A binder to this site on an effector-binding domain-containing protein from Micrococcales faces mixed chemistry. Nonpolar side chains lie beside loops rich in proline, glycine and alanine, with charged groups nearby. Covering nonpolar surface releases water, but any polar group buried along the way needs a new partner.

The target sequence is: MVTEGAPEIVELERTTIAAIRETVPMAEITAFFDRAFGTLMRVLQSQGLAPAGPPVGVYWSMPTDRVDVSVGFPTAREAVPAGGVAPEHLPGGRALQLTHVGSYDSMTRSYDRMVRWAGERSLELGPMMWETYLTEPSPEGDASAARTLITWPLRDDA

The starting design, a 90-residue minibinder, is: MSKKEREREYVKRDIKEIKEVLKGLIKSFKKDPRVYKKLKELLDYILKKEKEGEEFTEKDVDEILSDIMNIMEDSVKRLYNDKGIRPRLR

Structure prediction before any mutation:
Amino acid sequence: MVTEGAPEIVELERTTIAAIRETVPMAEITAFFDRAFGTLMRVLQSQGLAPAGPPVGVYWSMPTDRVDVSVGFPTAREAVPAGGVAPEHLPGGRALQLTHVGSYDSMTRSYDRMVRWAGERSLELGPMMWETYLTEPSPEGDASAARTLITWPLRDDA
Amino acid sequence: MSKKEREREYVKRDIKEIKEVLKGLIKSFKKDPRVYKKLKELLDYILKKEKEGEEFTEKDVDEILSDIMNIMEDSVKRLYNDKGIRPRLR
């Protein structure tokens, strides 16, 4: 088992991020992240804004062959729209969280665990979620030590 | 208000915001000693300069922001090493 602990229900504060949002083919996600982060860094610096937390990837709906995704950083105040960068908001309220340790191949196990854990408790996961990309030091630069916080809002009971 | 007075007010606002950002980042990266150490050193630099009564300039703010961006670059590089997206549900 490469995960740490069990999924947890948390109460989120609504937050603002500075982000670039596009709908891209699934195969192009990595290229999108690369170019979007470059633009984000330049735009934020030009506005005197620092990233206020680790970078995030936001998946706004269930993926198909195309993915509606934002790449961004939390910010202390809303960025002024420029260069494709705009403020977006991550919802407050109840969410399921789990920290995944490891590479992409093991990430599916964490998602499957979250879905199973929620189903066993009759909790309904919403259509959007986000990943917060943490870093982990490694003497060899081994990505297997990477840490990703998965945040998955729960649907309301109504 | 003169240009210099306006500039000093913007710098003061930016430094206050940067300190709060750094405190939050330090908390977020507590389990990454390399990133944590660099963020802590940057916050300590700011606090020392304030304690000694030194004023910050726009250039100081730009350099501090650049340092934060460089520290966060490691997080972005890990995305590239993972090579992209994972379907949440099959």

All structures and binding outcomes here are computed rather than measured. Each variant is made from, and compared with, the best design so far, called the template.

Q: Is R13K with L79N a favourable change for predicted binding?

A: No, it is unfavourable, and the starting design remains the template. Binder position 13 makes no steady contact as arginine or lysine. In helix 3, Asn79 meets target Tyr133 as Leu79 did, but a polar amide is probably a poorer partner for that ring. Binder Glu17 also loses its packing against target Arg77. With both mutations made together, the cause is uncertain.

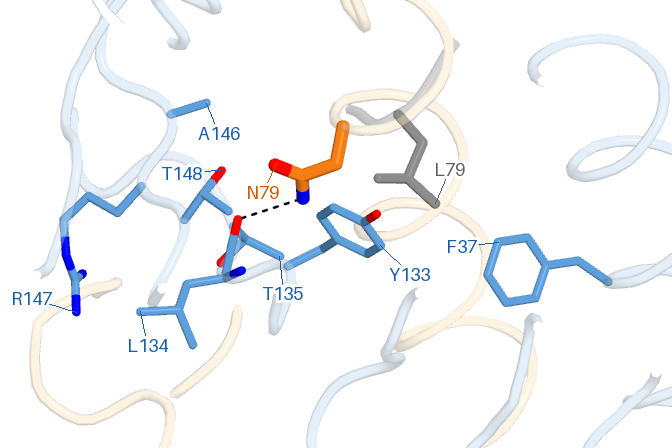
L79N, with the old side chain gray, the new one orange and target residues, including Phe37 and Tyr133, blue. These views use one predicted model apiece and draw its polar contacts as dashes; only those that persist from model to model count as bonds in the text.

Q: How would you classify the predicted effect of R86I on affinity: enhancing, neutral or detrimental?

A: Neutral, so Arg86 stays. In the binder's tail loop, either side chain only grazes target Tyr104, which may be why exchanging charge for hydrocarbon matters little.

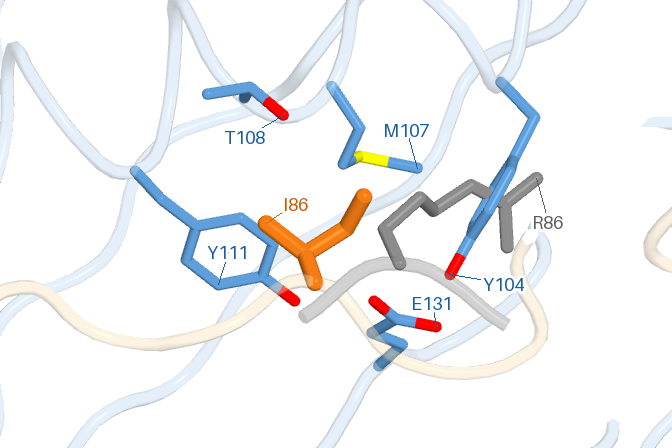
R86I, with target Tyr104, Met107 and Glu131.

Q: Consider E17R with L25F. Does the pair raise, lower or preserve predicted binding?

A: It lowers it greatly, and neither mutation is kept. In the template's helix 1, Glu17 forms a salt bridge with target Arg77, and Leu25 lies against target Ala52 and Gly53. The variant cannot be placed reliably, so its contacts are unknown. Arginine might repel Arg77, and phenylalanine might be too bulky so near the target's backbone, but neither idea is tested alone.

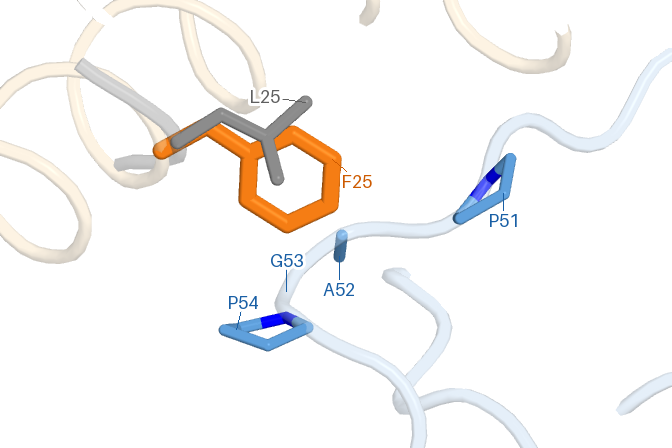
L25F, with the variant laid onto the earlier design's pose beside target Pro51, Ala52, Gly53 and Pro54.

Q: If the S66L variant were built, would it be expected to beat the template at binding?

A: Probably not; they come out even, and Ser66 stays. This helix 3 position only brushes target Gln45 with either residue, apparently leaving leucine little to bury. Contacts shift elsewhere without net benefit.

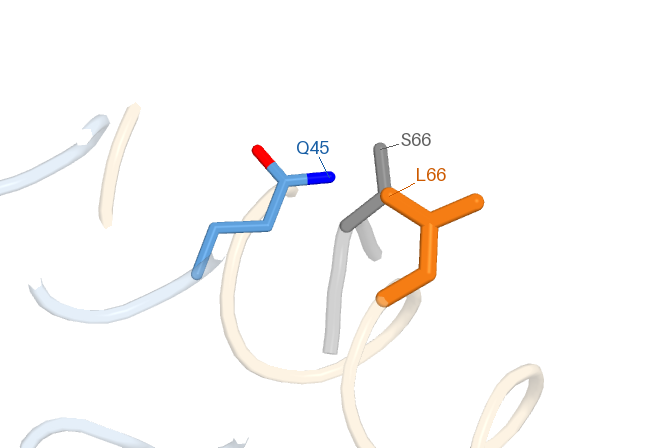
S66L, with target Gln45.

Q: Could you say whether E17Y with N81E favours binding in the model?

A: No, the pair is unfavourable and is dropped. Binder Tyr17 still touches target Ala76 and adds a hydrogen bond to the backbone of Ala50, but the salt bridge to Arg77 is gone. Binder loop position 81 has no steady contact before or after. The lost charge pair is a plausible cause, although N81E cannot be ruled out.

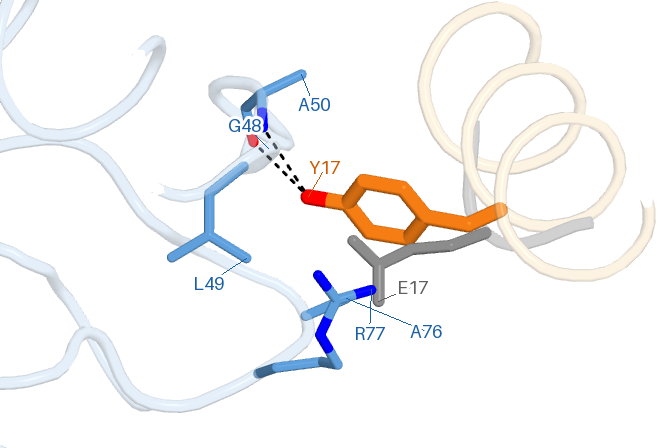
E17Y, with target Ala50, Ala76 and Arg77.

Q: Is the computed effect of D32N on affinity enhancing, neutral or detrimental?

A: Enhancing, and this variant becomes the template. In the loop after binder helix 1, Asp32 hydrogen-bonds to target Thr135 and touches Pro137. Asn32 stays against Thr135 but hydrogen-bonds to target Glu136 instead. The amide probably suits this spot because it can donate a hydrogen bond to a carboxylate that aspartate would repel. Binder Phe29, Lys31 and Met72 also gain contacts with target Leu134, Arg147 and Phe73, respectively.

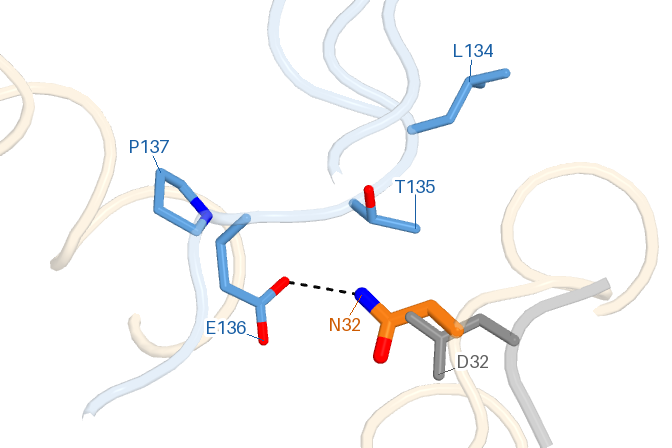
D32N, with target Leu134, Thr135, Glu136 and Pro137.

Q: Consider I85V. Does it raise, lower or preserve modelled binding?

A: It preserves it, and the template keeps Ile85. This tail residue rests on target Tyr104, whereas the smaller valine meets Asp105, and binder Arg86 picks up target Tyr59. The exchanges appear to balance.

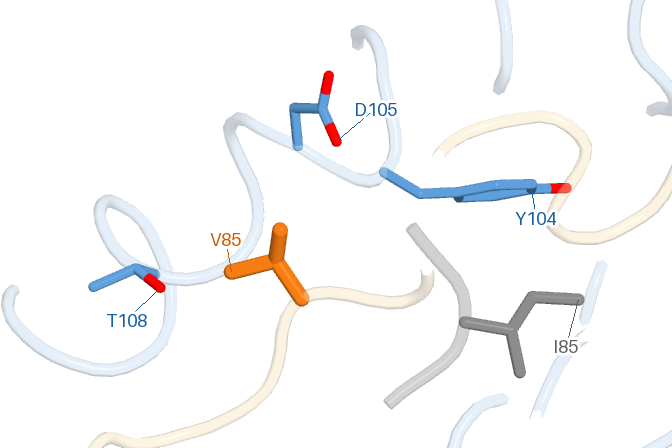
I85V, with the old binder laid onto the new pose near target Tyr104, Asp105 and Thr108.

Q: Assuming M72L were made, would it be predicted to outdo the template?

A: Probably not; they are level, so Met72 remains. In helix 3, methionine reaches target Pro51 and Phe73, while leucine keeps only Pro51. New hydrogen bonds from binder Lys31 and Asn32 to target Thr135 and Leu134 may offset the loss.

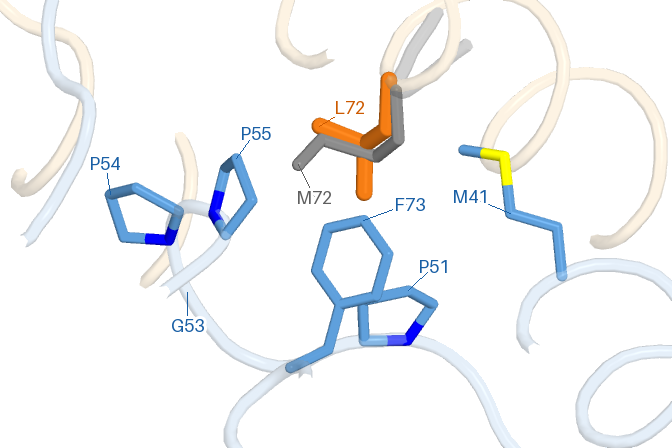
M72L, with target Met41, Pro51 and Phe73.

Q: Would R88Q with R90V be favourable for predicted binding?

A: It is neutral, neither favourable nor harmful, and is not kept. In the binder's tail, Arg88 touches target Thr108, while Gln88 hydrogen-bonds to it and lies against Met107 and Tyr111. Binder position 90 loses its faint contacts, and Arg78 lets go of target Pro137, so gains and losses may cancel.

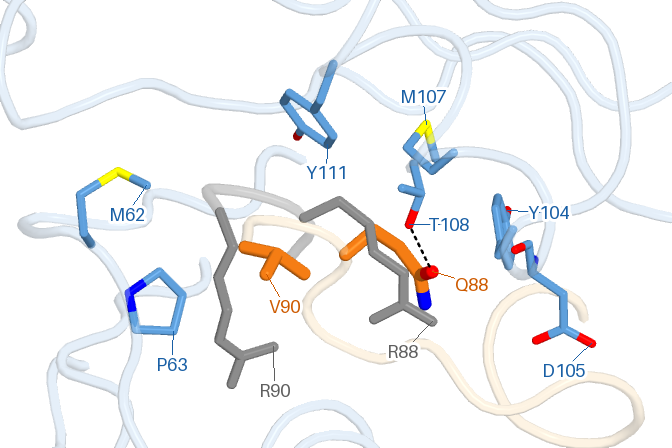
R88Q and R90V, with target Met62, Pro63, Met107, Thr108 and Tyr111.

Q: How does L89F rate for predicted affinity: enhancing, neutral or detrimental?

A: Neutral, and Leu89 stays. This tail leucine nestles among target Met62, Pro63, Met129 and Trp152, whereas phenylalanine retains only Pro63. Losing so much at no clear cost suggests that these contacts contribute little.

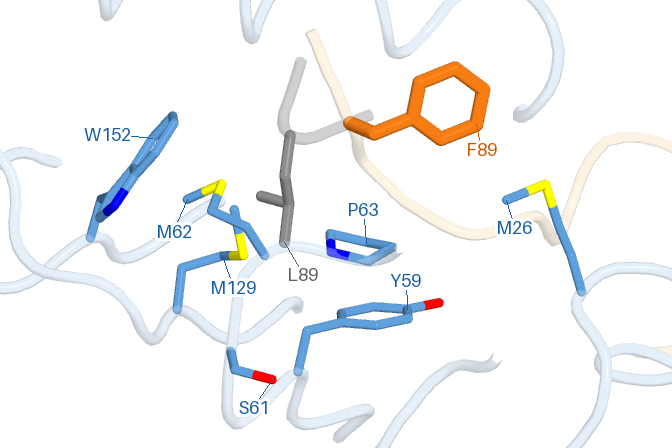
L89F, with target Met62, Pro63, Met129 and Trp152.

Q: Consider S75F. Is it expected to raise, lower or preserve binding?

A: It raises predicted binding and joins D32N in the template. Ser75, in helix 3, only skims target Pro55 and Glu136. Phe75 fits against both, and against the target strand residues Tyr133, Leu134 and Thr135. The ring probably fills space that serine leaves open, burying enough surface to outweigh binder Arg78's lost contacts with target Pro137 and Pro139.

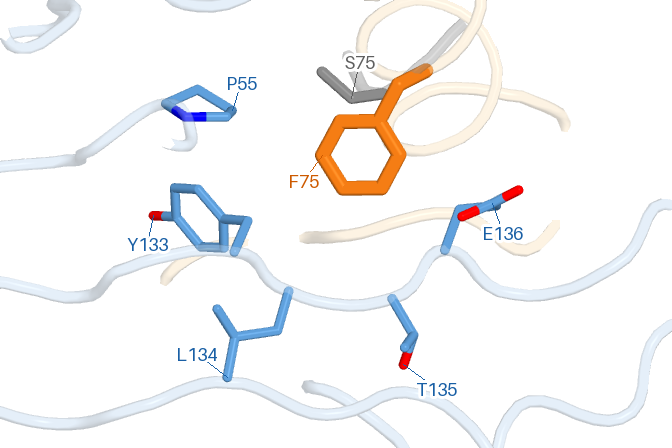
S75F, with target Pro55 and Tyr133 through Glu136.

Q: Would a variant with S66L and F75Y be expected to bind better than the template?

A: Probably not; they are about equal, and the template stands. Binder position 66 again only brushes target Gln45. Tyr75 keeps the packing with target Pro55, Thr135 and Glu136, loses it with Tyr133 and Leu134, and hydrogen-bonds to the backbone of Tyr133 and Thr135. Those bonds may merely repay the cost of taking a hydroxyl out of water.

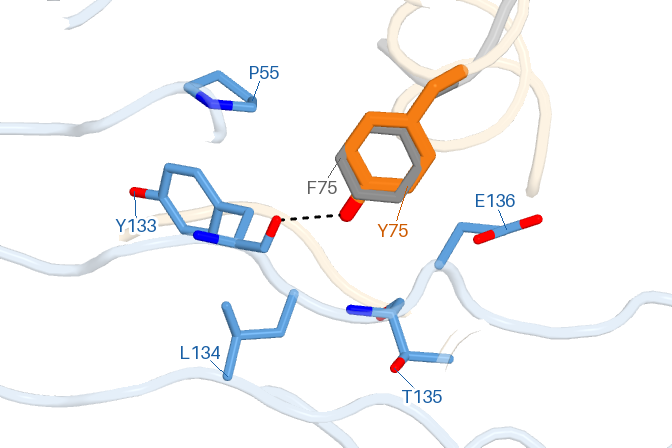
F75Y, with target Pro55, Tyr133, Thr135 and Glu136.

Q: Could you say whether R78D with Y80F is favourable for modelled binding?

A: It is neutral, and neither helix 3 mutation carries forward. Asp78 touches target Glu136 as Arg78 does, but brings like charges together. Phe80 keeps tyrosine's contacts with target Phe33 and Phe37 and adds Tyr104. Extra packing may offset repulsion, or both effects may be small.

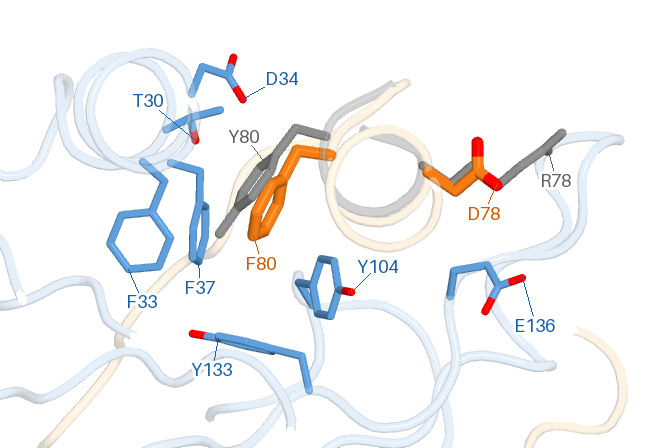
Y80F and R78D, with target Phe33, Phe37, Tyr104 and Glu136.

Q: Classify I18F with Y80L: is the predicted effect on affinity enhancing, neutral or detrimental?

A: Enhancing, and both enter the template. In helix 1, Ile18 has no steady contact, while the longer Phe18 reaches target Ala50, which binder Leu65 now touches too. In helix 3, Leu80 keeps target Phe33 and trades Phe37 for Asp34. Better cover of Ala50 is a plausible explanation, but neither mutation can be credited alone.

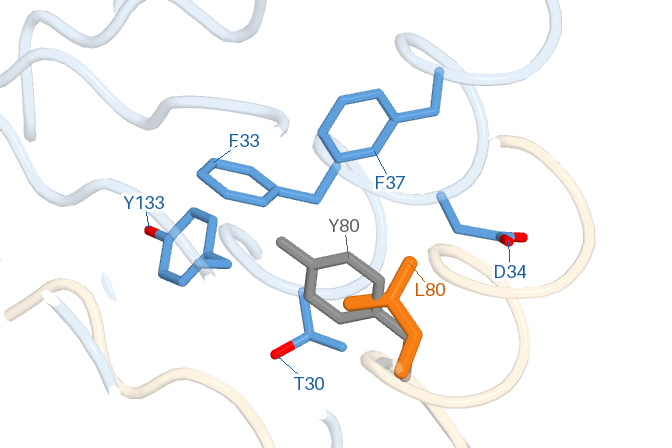
Y80L, with target Phe33, Asp34 and Phe37.

Q: Consider I85V on this template. Does it raise, lower or preserve predicted binding?

A: It preserves it, so Ile85 remains. The shorter valine loosens the tail's contact with target Tyr104, while binder Leu79 gains that ring and Arg86 forms a salt bridge with target Glu131. The tail seems able to settle in comparably good arrangements.

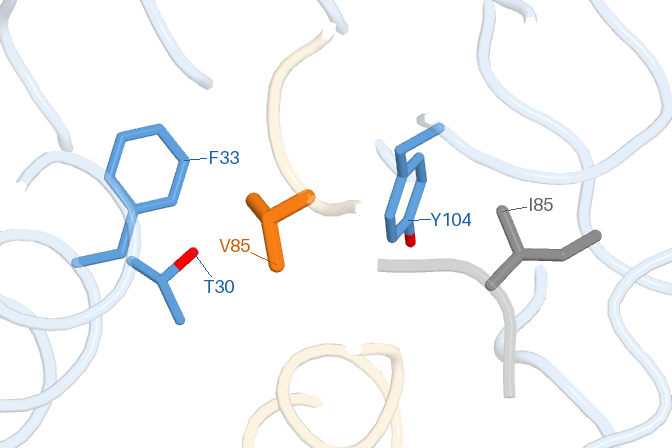
I85V, with the old binder laid onto the new pose near target Thr30, Phe33 and Tyr104.

Q: If R90N were built, would it be predicted to beat the template?

A: Probably not; they tie, and Arg90 stays. The binder's last residue has only glancing contacts, with target Met26 and Thr108 before and Thr108 and Asp112 after, so there is probably little to gain or lose.

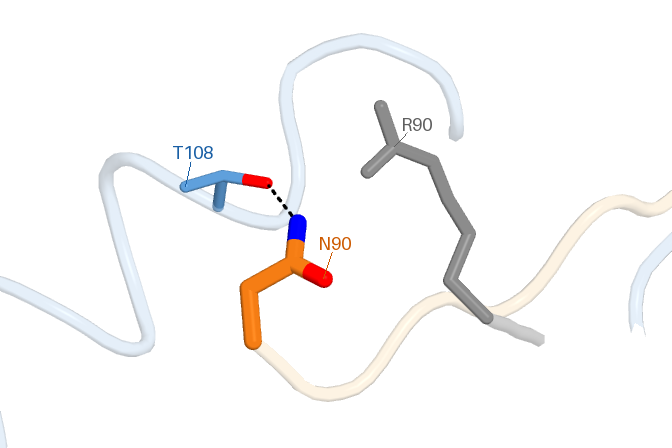
R90N, with the old binder laid onto the new pose near target Thr108.

Q: Is V76N a favourable change for computed binding?

A: It is neither favourable nor harmful, and Val76 stays. In helix 3, valine lies against target Phe37 and Pro55, and asparagine against Phe37 and Phe73. An amide among nonpolar rings would ordinarily carry a cost, and the contacts do not clearly explain its absence.

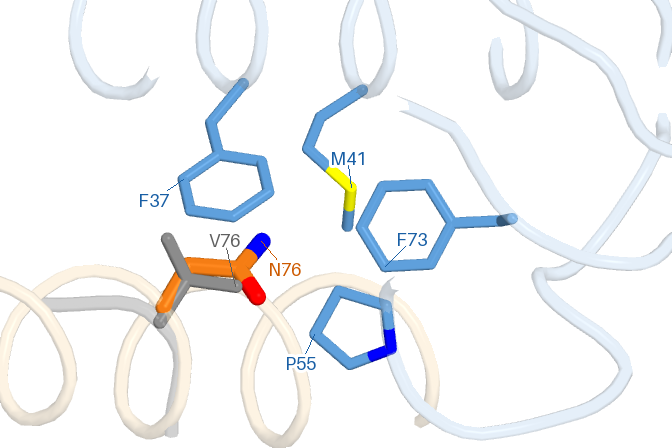
V76N, with target Phe37, Met41, Pro55 and Phe73.

Q: Is L65F enhancing, neutral or detrimental for predicted affinity?

A: Neutral, so Leu65 remains. In helix 3, phenylalanine keeps leucine's contacts with target Gln45, Gly48 and Ala50 and adds Leu49, while binder Glu17 loses packing against target Arg77. Leucine may already cover most of the useful surface.

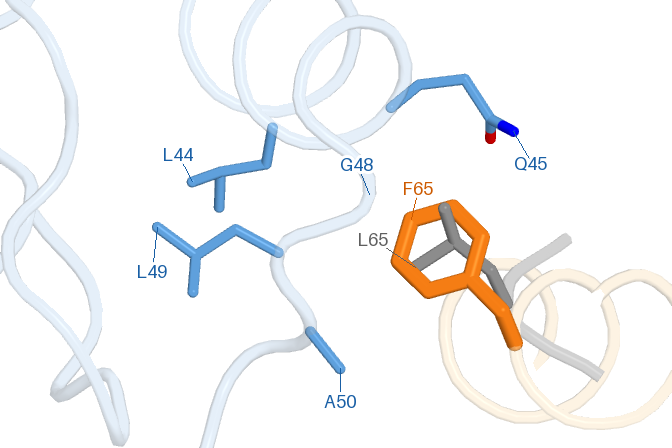
L65F, with target Gln45, Gly48, Leu49 and Ala50.

The best design overall carries I18F, D32N, S75F and Y80L, and its predicted binding ranks far above that of the start.

Its sequence is: MSKKEREREYVKRDIKEFKEVLKGLIKSFKKNPRVYKKLKELLDYILKKEKEGEEFTEKDVDEILSDIMNIMEDFVKRLLNDKGIRPRLR

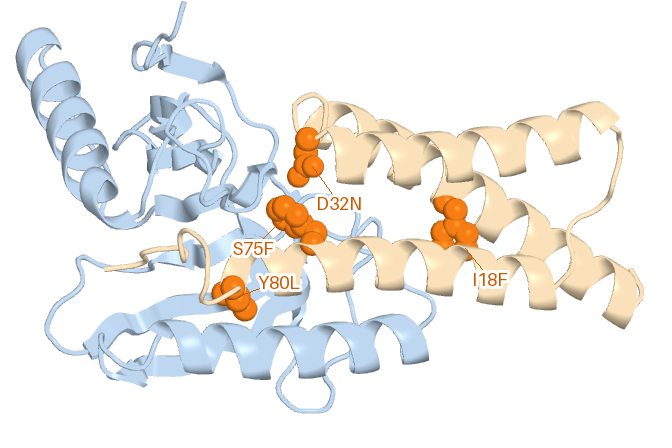
The whole final complex, with the target pale blue, the binder pale orange and side chains that differ from the start as orange spheres.

The predictions favour a binder that lays nonpolar side chains from helices 1 and 3 along the target loop from Ala50 to Pro55. Binder Phe18, Val21, Leu25, Phe29, Leu65, Ile68, Met69 and Met72 supply this cover, and Leu80 reaches target Phe33, with Phe18 and Leu80 supported only as a pair. The clearest preferences are an aromatic ring at binder position 75, against target Pro55 and Tyr133 through Glu136, and a neutral hydrogen-bond donor rather than an acid at position 32, beside target Glu136.

Less certainly, since the evidence comes from paired mutations, the predictions favour keeping binder Glu17 opposite target Arg77 and leucine at positions 25 and 79. They argue against breaking that salt bridge, adding bulk at 25 or making 79 polar. The mutations tried at binder position 66 and in the tail leave predicted binding about the same, so an added contact alone is no assurance of a better design.